Designing a minibinder for ribonuclease VapC

How can a small helical protein cover an oily patch of surface while also accommodating the charged groups around it? Burying hydrocarbon is generally favorable, but taking water away from a charge is costly unless a partner replaces it. This site on the bacterial ribonuclease VapC presents both kinds of chemistry.

Target sequence: MILVDSSVWIDYFRGTATVQTEKLDGLLGREPLAIGDLILAEVLQGFASDRDFRQAQKLLDSLEVIDLGGRDIAIKAAKNFRALRALGITVRKTIDTIIATRCIESGYTLLHCDRDFEPFVAYLGLRSAVQGI

Starting binder sequence: VLRNINFEELLEDIIDSEPDSPESSIFFRRKAHFFFNFLMYSPEGGGNLELNPRFREIYARDGIADPAEIEREYKELARDYLADIRRRKRQ

In silico complex, binder last:
Amino acid sequence: MILVDSSVWIDYFRGTATVQTEKLDGLLGREPLAIGDLILAEVLQGFASDRDFRQAQKLLDSLEVIDLGGRDIAIKAAKNFRALRALGITVRKTIDTIIATRCIESGYTLLHCDRDFEPFVAYLGLRSAVQGI
Amino acid sequence: VLRNINFEELLEDIIDSEPDSPESSIFFRRKAHFFFNFLMYSPEGGGNLELNPRFREIYARDGIADPAEIEREYKELARDYLADIRRRKRQ
Repeated sequence: MILVDSSVWIDYFRGTATVQTEKLDGLLGREPLAIGDLILAEVLQGFASDRDFRQAQKLLDSLEVIDLGGRDIAIKAAKNFRALRALGITVRKTIDTIIATRCIESGYTLLHCDRDFEPFVAYLGLRSAVQGI
Repeated sequence: VLRNINFEELLEDIIDSEPDSPESSIFFRRKAHFFFNFLMYSPEGGGNLELNPRFREIYARDGIADPAEIEREYKELARDYLADIRRRKRQ
């Protein structure tokens, strides 16, 4: 199962060509893809048109929508944040810690383009769909 | 794992789309990419030996050919998929 991060979805729908959006395009319909509930919120909030919002919602609802949070993940995300801080690394966004922790605990591979995930790959066992780019 | 999807509603949304800017044209074509890739591997749309190759042909030219031509071709394809799905439901 591959979970796709918000920035990759946003780039995809905007037509921005990246290694990550090319990877996503090759996976659509061919591999199991998931979108997190909080990721869905971040992607949908970017649509100003009610029509585009509803169309994007319908498309993204065709994917497996994963609950990213919950009590157990929240606690484990806090532990992971503290572990990285002990190494001198501060993750700037709580959502990134939650996304990474869900992927680690559930065995998902993450498709991302945000360098804030790199410490989770390096130290905490997060798997990335695109090698070290 | 695919979720339960109203493919007829999504096909109708493609048919009724009226892109009127370069940005809305990009979104329309990305929506079509997403949807037809998903439909082609679904039980509802999969296995159509005529229509699935037409999608792949349009897809190969998307980003190269005139966007207005690609938009028209996606709409024509959507109409044919919709007719096929409706025909199979009557059986």

On the target, Trp9, Phe13, Leu28, Phe47, Leu59 and Leu63 share the site with charged residues such as Asp25, Arg51 and Lys58. All structures and binding effects described here are predicted by computation, and none has been measured. Each design makes one or more replacements in the baseline, the best binder so far, which is initially the starting sequence.

Problem. What does R3G + D16H + N37G + F38V, spanning the binder's opening loop and first two helices, do to the complex?

Solution. It is predicted to destabilize the complex severely, so the baseline stays. In the starting binder, Arg3 hydrogen-bonds to the backbone of target Asp61, Asp16 grazes target Arg51, and Asn37 and Phe38 rest on target Leu28 and Ser62, respectively. The variant cannot be placed reliably. Lost side chains and a flexible glycine in helix 2 may both contribute, but no replacement can be singled out.

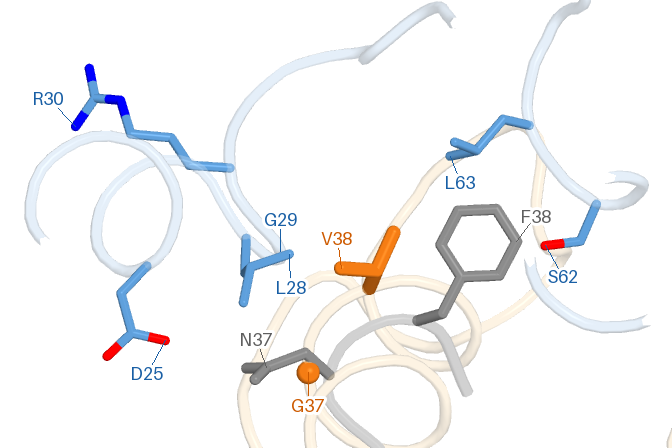
Binder replacements F38V and N37G near target Leu28, Gly29 and Ser62, with old side chains in gray, new ones in orange and target residues in blue. Throughout, dashed lines are the polar contacts of just the one model drawn; the discussion ignores those that don't recur across predictions.

Problem. How does V1Q + Y41A, in the opening loop and helix 2, compare with the baseline?

Solution. Computed binding goes up, and both replacements are carried forward. Binder position 1 has no lasting target contact before or after. Binder Tyr41 lies against target Gly29 and Arg30 and hydrogen-bonds to the latter, whereas alanine keeps only the Gly29 contact. These contacts do not explain the gain.

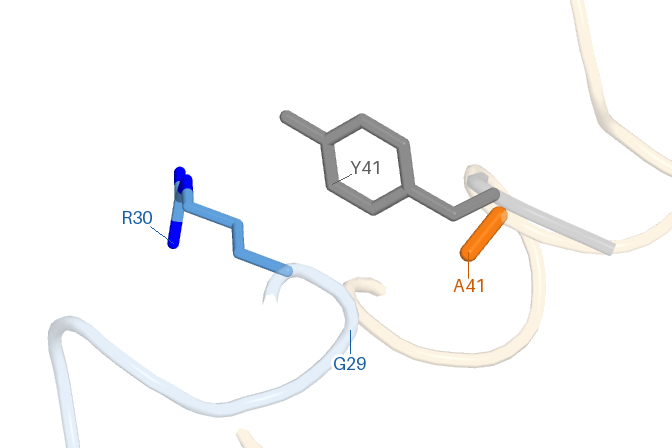
Binder replacement Y41A beside target Gly29 and Arg30.

Problem. What happens when I26A shortens a side chain in helix 2?

Solution. This design is expected to be a stronger binder and becomes the baseline. Binder Ile26 leans on target Arg14, while alanine only brushes target Phe13, Arg14 and Gly15. Nearby, binder Arg30 gains a hydrogen bond to the backbone of target Thr16, although its packing against target Phe13 disappears. The smaller residue may let the helix settle more comfortably.

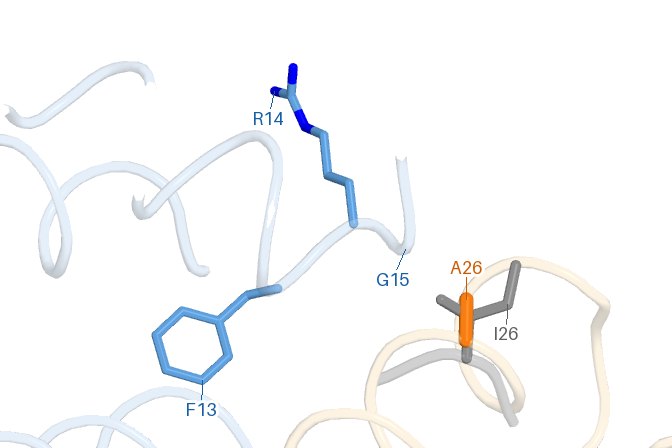
Binder replacement I26A next to target Phe13, Arg14 and Gly15.

Problem. One helical turn farther along, what is the effect of R30V?

Solution. Computed binding goes down sharply, and the arginine stays. Binder Arg30 hydrogen-bonds to the backbone at target Tyr12 and Thr16 and lies along target Tyr12 and Gly15. With valine, no dependable arrangement emerges, probably because its short side chain lacks both the reach and the hydrogen-bond donors.

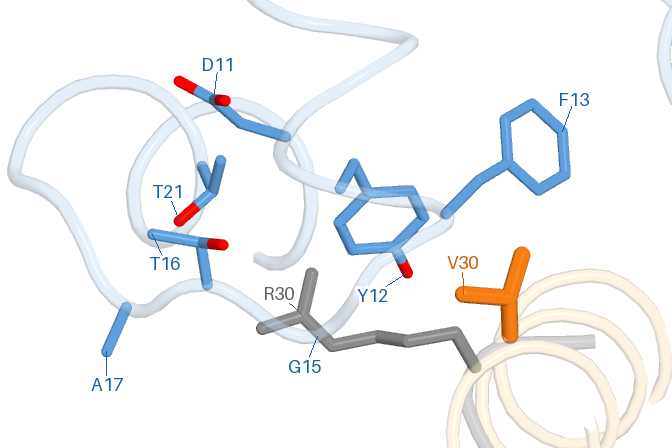
Binder replacement R30V with target Tyr12, Gly15 and Thr16.

Problem. How does the complex respond to L10K in helix 1?

Solution. The replacement is predicted to destabilize it greatly and is dropped. Binder Leu10 rests against target Lys58. The new lysine hydrogen-bonds to that residue's backbone, but it also brings two positive side chains close together. Repulsion and lost nonpolar packing plausibly outweigh the new bond.

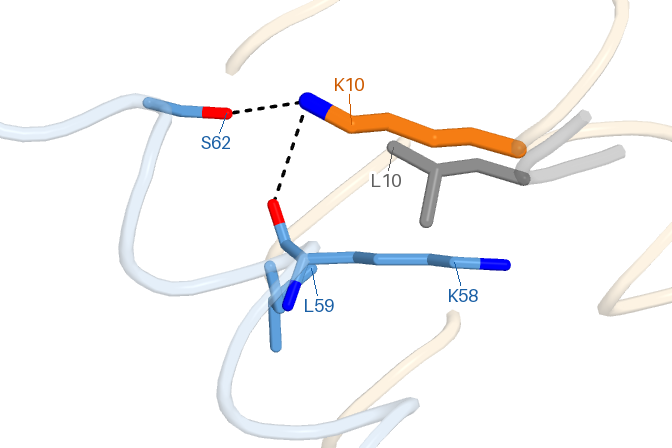
Binder replacement L10K near target Lys58, Leu59 and Ser62.

Problem. What follows from D13E + F27Q, in helices 1 and 2?

Solution. A far weaker binder is expected, so neither replacement is kept. In the baseline, binder Asp13 forms a salt bridge with target Lys58, and binder Phe27 nestles among target Phe13, Phe47 and Asp52. The variant has no trustworthy bound position. Glutamate preserves the charge, making the lost ring the likelier cause, though this pair alone cannot establish that.

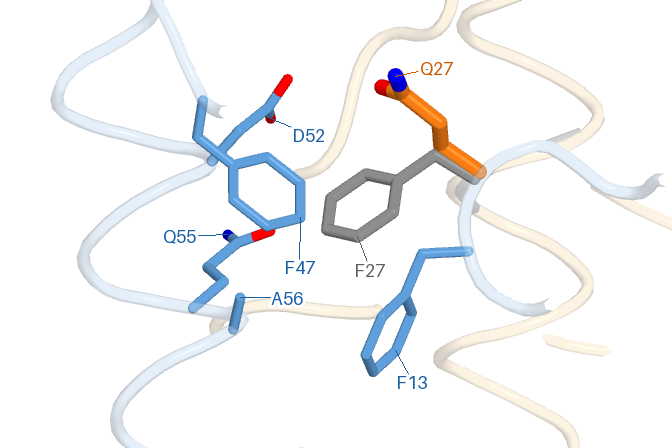
Binder replacement F27Q, laid onto the baseline's pose, with target Phe13, Phe47 and Asp52.

Problem. What does P53E do in helix 3?

Solution. Computed binding is essentially unchanged, and the baseline keeps proline. Neither side chain makes steady contact with the target, which fits the result. Binder Phe38 loses its contact with target Ser62 at no evident cost.

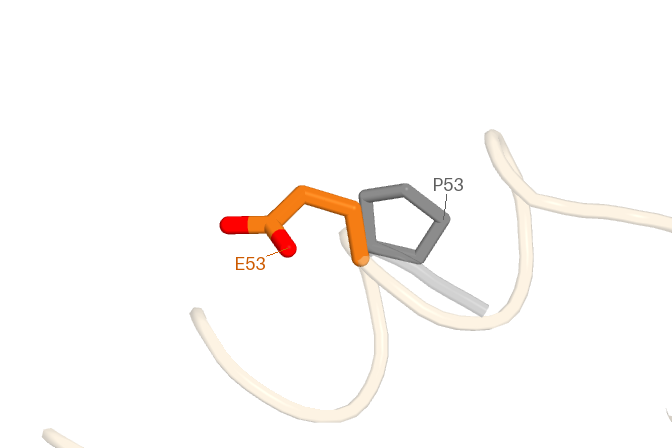
Binder replacement P53E, with no target residue close enough to draw.

Problem. How does enlarging an aromatic side chain in helix 2 with F35W affect the complex?

Solution. It is predicted to stabilize the complex, and Trp35 joins the baseline. Binder Phe35 only skims target Leu59, while tryptophan spreads across target Lys58, Leu59 and Ser62. The added coverage may account for the gain, but polar contacts shift too. Binder Asp13 switches its salt bridge from target Lys58 to Arg51, binder Ser24 gains a hydrogen bond to target Asp52, and binder Arg30 and Lys31 lose theirs to target Thr16 and Gln55.

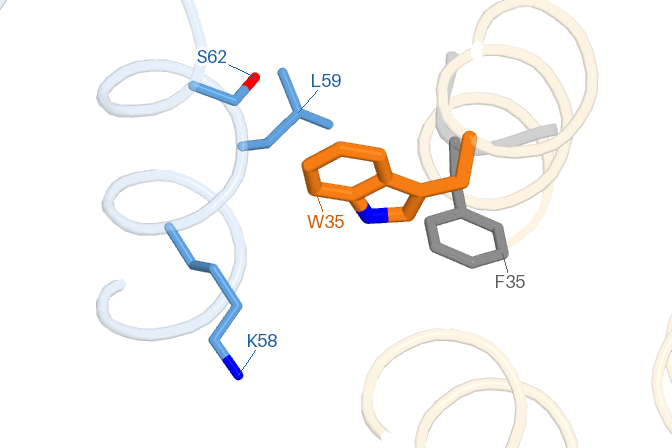
Binder replacement F35W beside target Lys58, Leu59 and Ser62.

Problem. What happens when F38L trades a ring in helix 2 for an aliphatic side chain?

Solution. Predicted binding holds about level, so Phe38 remains. In this baseline, binder Phe38 meets target Leu28 and Gly29, and leucine retains the Leu28 contact. An aromatic ring appears unnecessary for that nonpolar pairing.

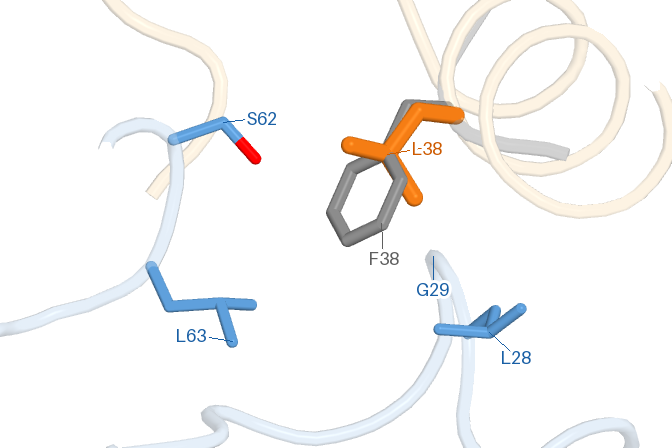
Binder replacement F38L near target Leu28 and Gly29.

Problem. How does Y59K, in helix 3, fare?

Solution. The design is expected to be a stronger binder and is adopted. Binder Tyr59 touches and hydrogen-bonds to target Asp25, whereas lysine forms a salt bridge with it. A full positive charge probably suits this carboxylate better than a neutral hydroxyl does. Binder Arg30 also recovers its bond to the backbone of target Thr16.

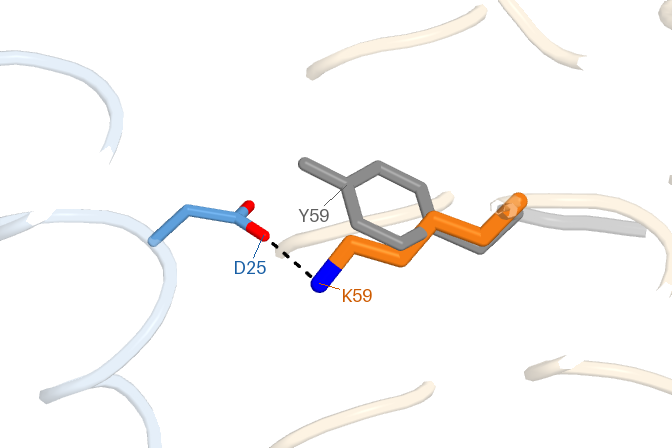
Binder replacement Y59K with target Asp25.

Problem. What does D13E, in helix 1, do by itself?

Solution. It leaves computed binding about the same and is not retained. Binder Asp13 pairs with target Arg51 and contacts target Gln55, while the longer glutamate pairs with target Lys58 instead. The exchange seems even, which further implicates F27Q in D13E + F27Q, although the baseline has since changed.

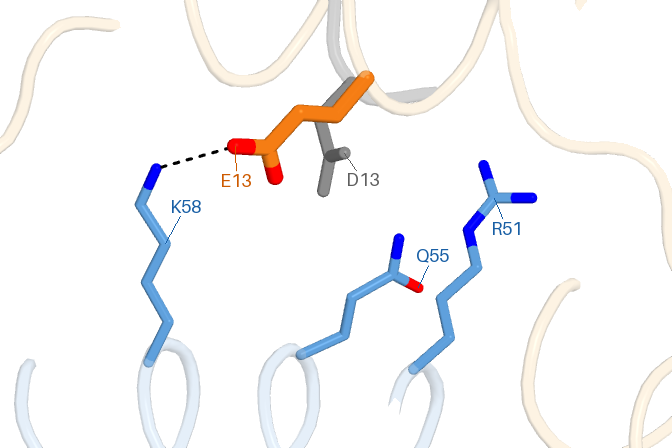
Binder replacement D13E among target Arg51, Gln55 and Lys58.

Problem. What is the combined effect of L10R + D13S + F27L + F38I across helices 1 and 2?

Solution. Computed binding goes down steeply, and the baseline stands. The replacements put a positive charge where binder Leu10 meets target Lys58, remove the acid paired with target Arg51, and take away the rings lying against target Phe13 and Leu28. Any of these could matter, and the variant's placement is too uncertain to reveal new contacts.

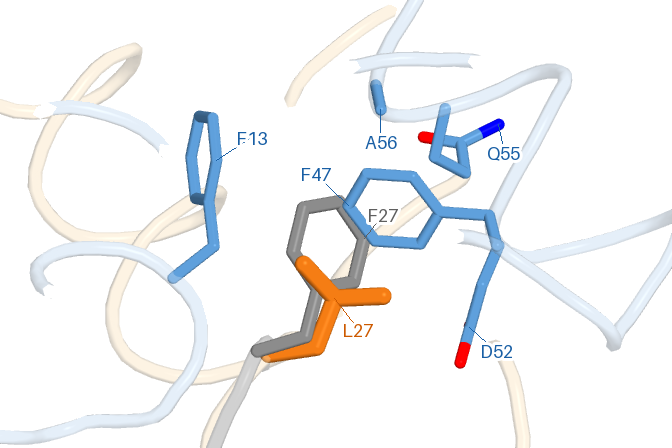
Binder replacement F27L, superimposed on the baseline's pose, near target Phe13, Phe47 and Ala56.

Problem. How does F34M, in the middle of helix 2, compare?

Solution. A weaker binder is expected, so phenylalanine is kept. Binder Phe34 sits among target Trp9, Leu28, Leu59 and Leu63. Methionine keeps most of these neighbors, loses Leu63 and reaches target Tyr12 and Phe13. A flexible chain can touch widely yet fit loosely, and the rigid ring may fill this hydrophobic patch better.

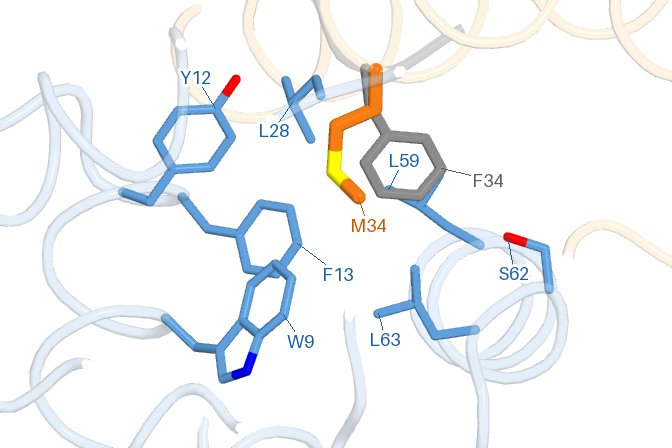
Binder replacement F34M amid target Trp9, Leu28, Leu59 and Leu63.

Problem. What does F27G, in helix 2, do to the complex?

Solution. It is predicted to destabilize the complex severely and is set aside. Binder Phe27 fits against target Phe13, Phe47, Asp52, Gln55 and Ala56, and its backbone hydrogen-bonds to that of Phe13. With glycine, the binder finds no convincing position. Emptying this space and loosening the helix are both plausible causes.

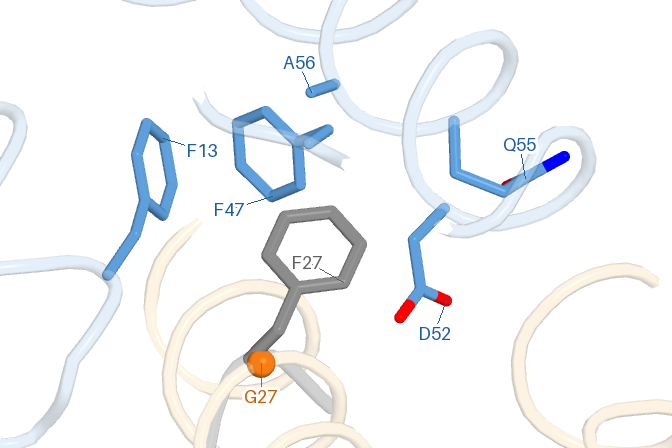
Binder replacement F27G, placed on the baseline's pose, with target Phe13, Phe47 and Gln55.

Problem. What if F27E puts an acid at the same position?

Solution. Computed binding goes far down, and Phe27 stays. The binder adopts a different pose, in which Glu27 has no stable target contact. In the original location, a carboxylate would probably be a poor match for the rings of target Phe13 and Phe47 and for the negative charge of target Asp52.

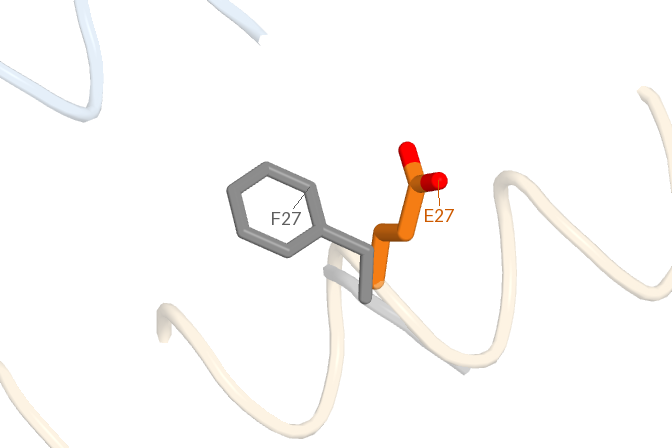
Binder replacement F27E, with the old binder laid onto the new pose and no target residue near enough to draw.

Problem. How does F38Q, which introduces an amide into helix 2, fare?

Solution. This design is expected to be a much weaker binder and is not kept. Binder Phe38 covers target Leu28 and Gly29, but glutamine makes only glancing contact with target Gly29 and Ser62. Since leucine is tolerated here, the likely requirement is nonpolar packing against target Leu28.

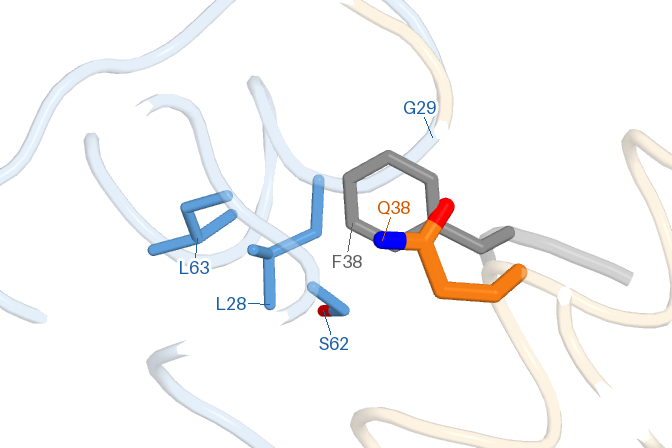
Binder replacement F38Q near target Leu28, Gly29 and Ser62.

Problem. What results from W35V + F38L + A41Y + P53E, in helices 2 and 3?

Solution. Together they are predicted to stabilize the complex, and all are kept. Binder Val35 gives up tryptophan's packing on target Leu59 and Ser62, only grazing Leu59. Binder Leu38 holds the contact with target Leu28, Tyr41 extends beyond target Gly29 to target Arg30, and Glu53 has no steady partner. Elsewhere, binder Phe34 reaches target Phe13 and binder Asn37 bonds to the backbone of target Asp25, while binder Phe27 loses its backbone hydrogen bond.

No single replacement earns the credit. F38L and P53E are each about neutral alone, and earlier gains came with a larger residue at 35 and a smaller one at 41, so these effects may depend on their neighbors.

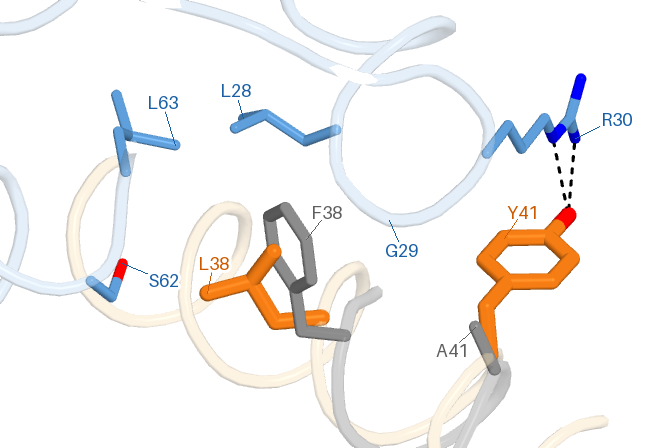
Binder replacements F38L and A41Y beside target Leu28, Gly29 and Arg30.

This last design is the best overall. It is expected to be a far stronger binder than the start, and its interface is modelled with confidence. Its net replacements are V1Q + I26A + F35V + F38L + P53E + Y59K.

Final binder sequence: QLRNINFEELLEDIIDSEPDSPESSAFFRRKAHFVFNLLMYSPEGGGNLELNERFREIKARDGIADPAEIEREYKELARDYLADIRRRKRQ

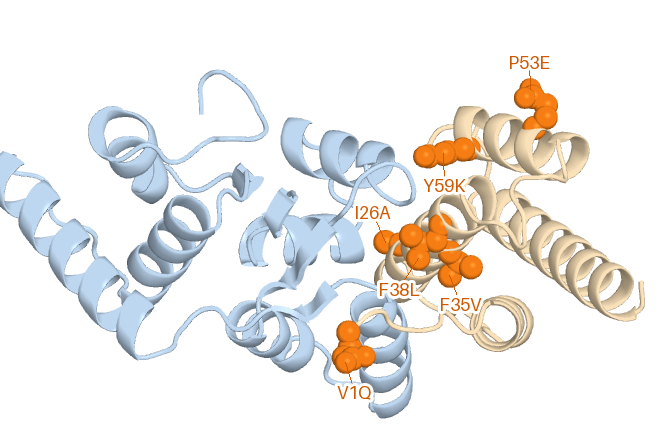
The whole final complex, with the target in pale blue, the binder in pale orange and side chains that differ from the start as orange spheres.

The predictions favor an interface carried by binder helix 2. They call for phenylalanine at position 27 against target Phe13 and Phe47, phenylalanine at 34 among target Trp9 and the nearby leucines, and arginine at 30 to reach the backbone of target Tyr12 and Thr16. Binder position 38 suits leucine or phenylalanine against target Leu28, position 26 does better with alanine than isoleucine, and the preferred sizes at 35 and 41 appear to depend on context.

Around that core, the predictions favor complementary charge, with lysine at binder position 59 facing target Asp25, and either acid at 13 near target Arg51 or Lys58. They argue against lysine at binder position 10 beside target Lys58, a short nonpolar residue at 30, a polar amide at 38, methionine at 34, and giving up the ring at 27.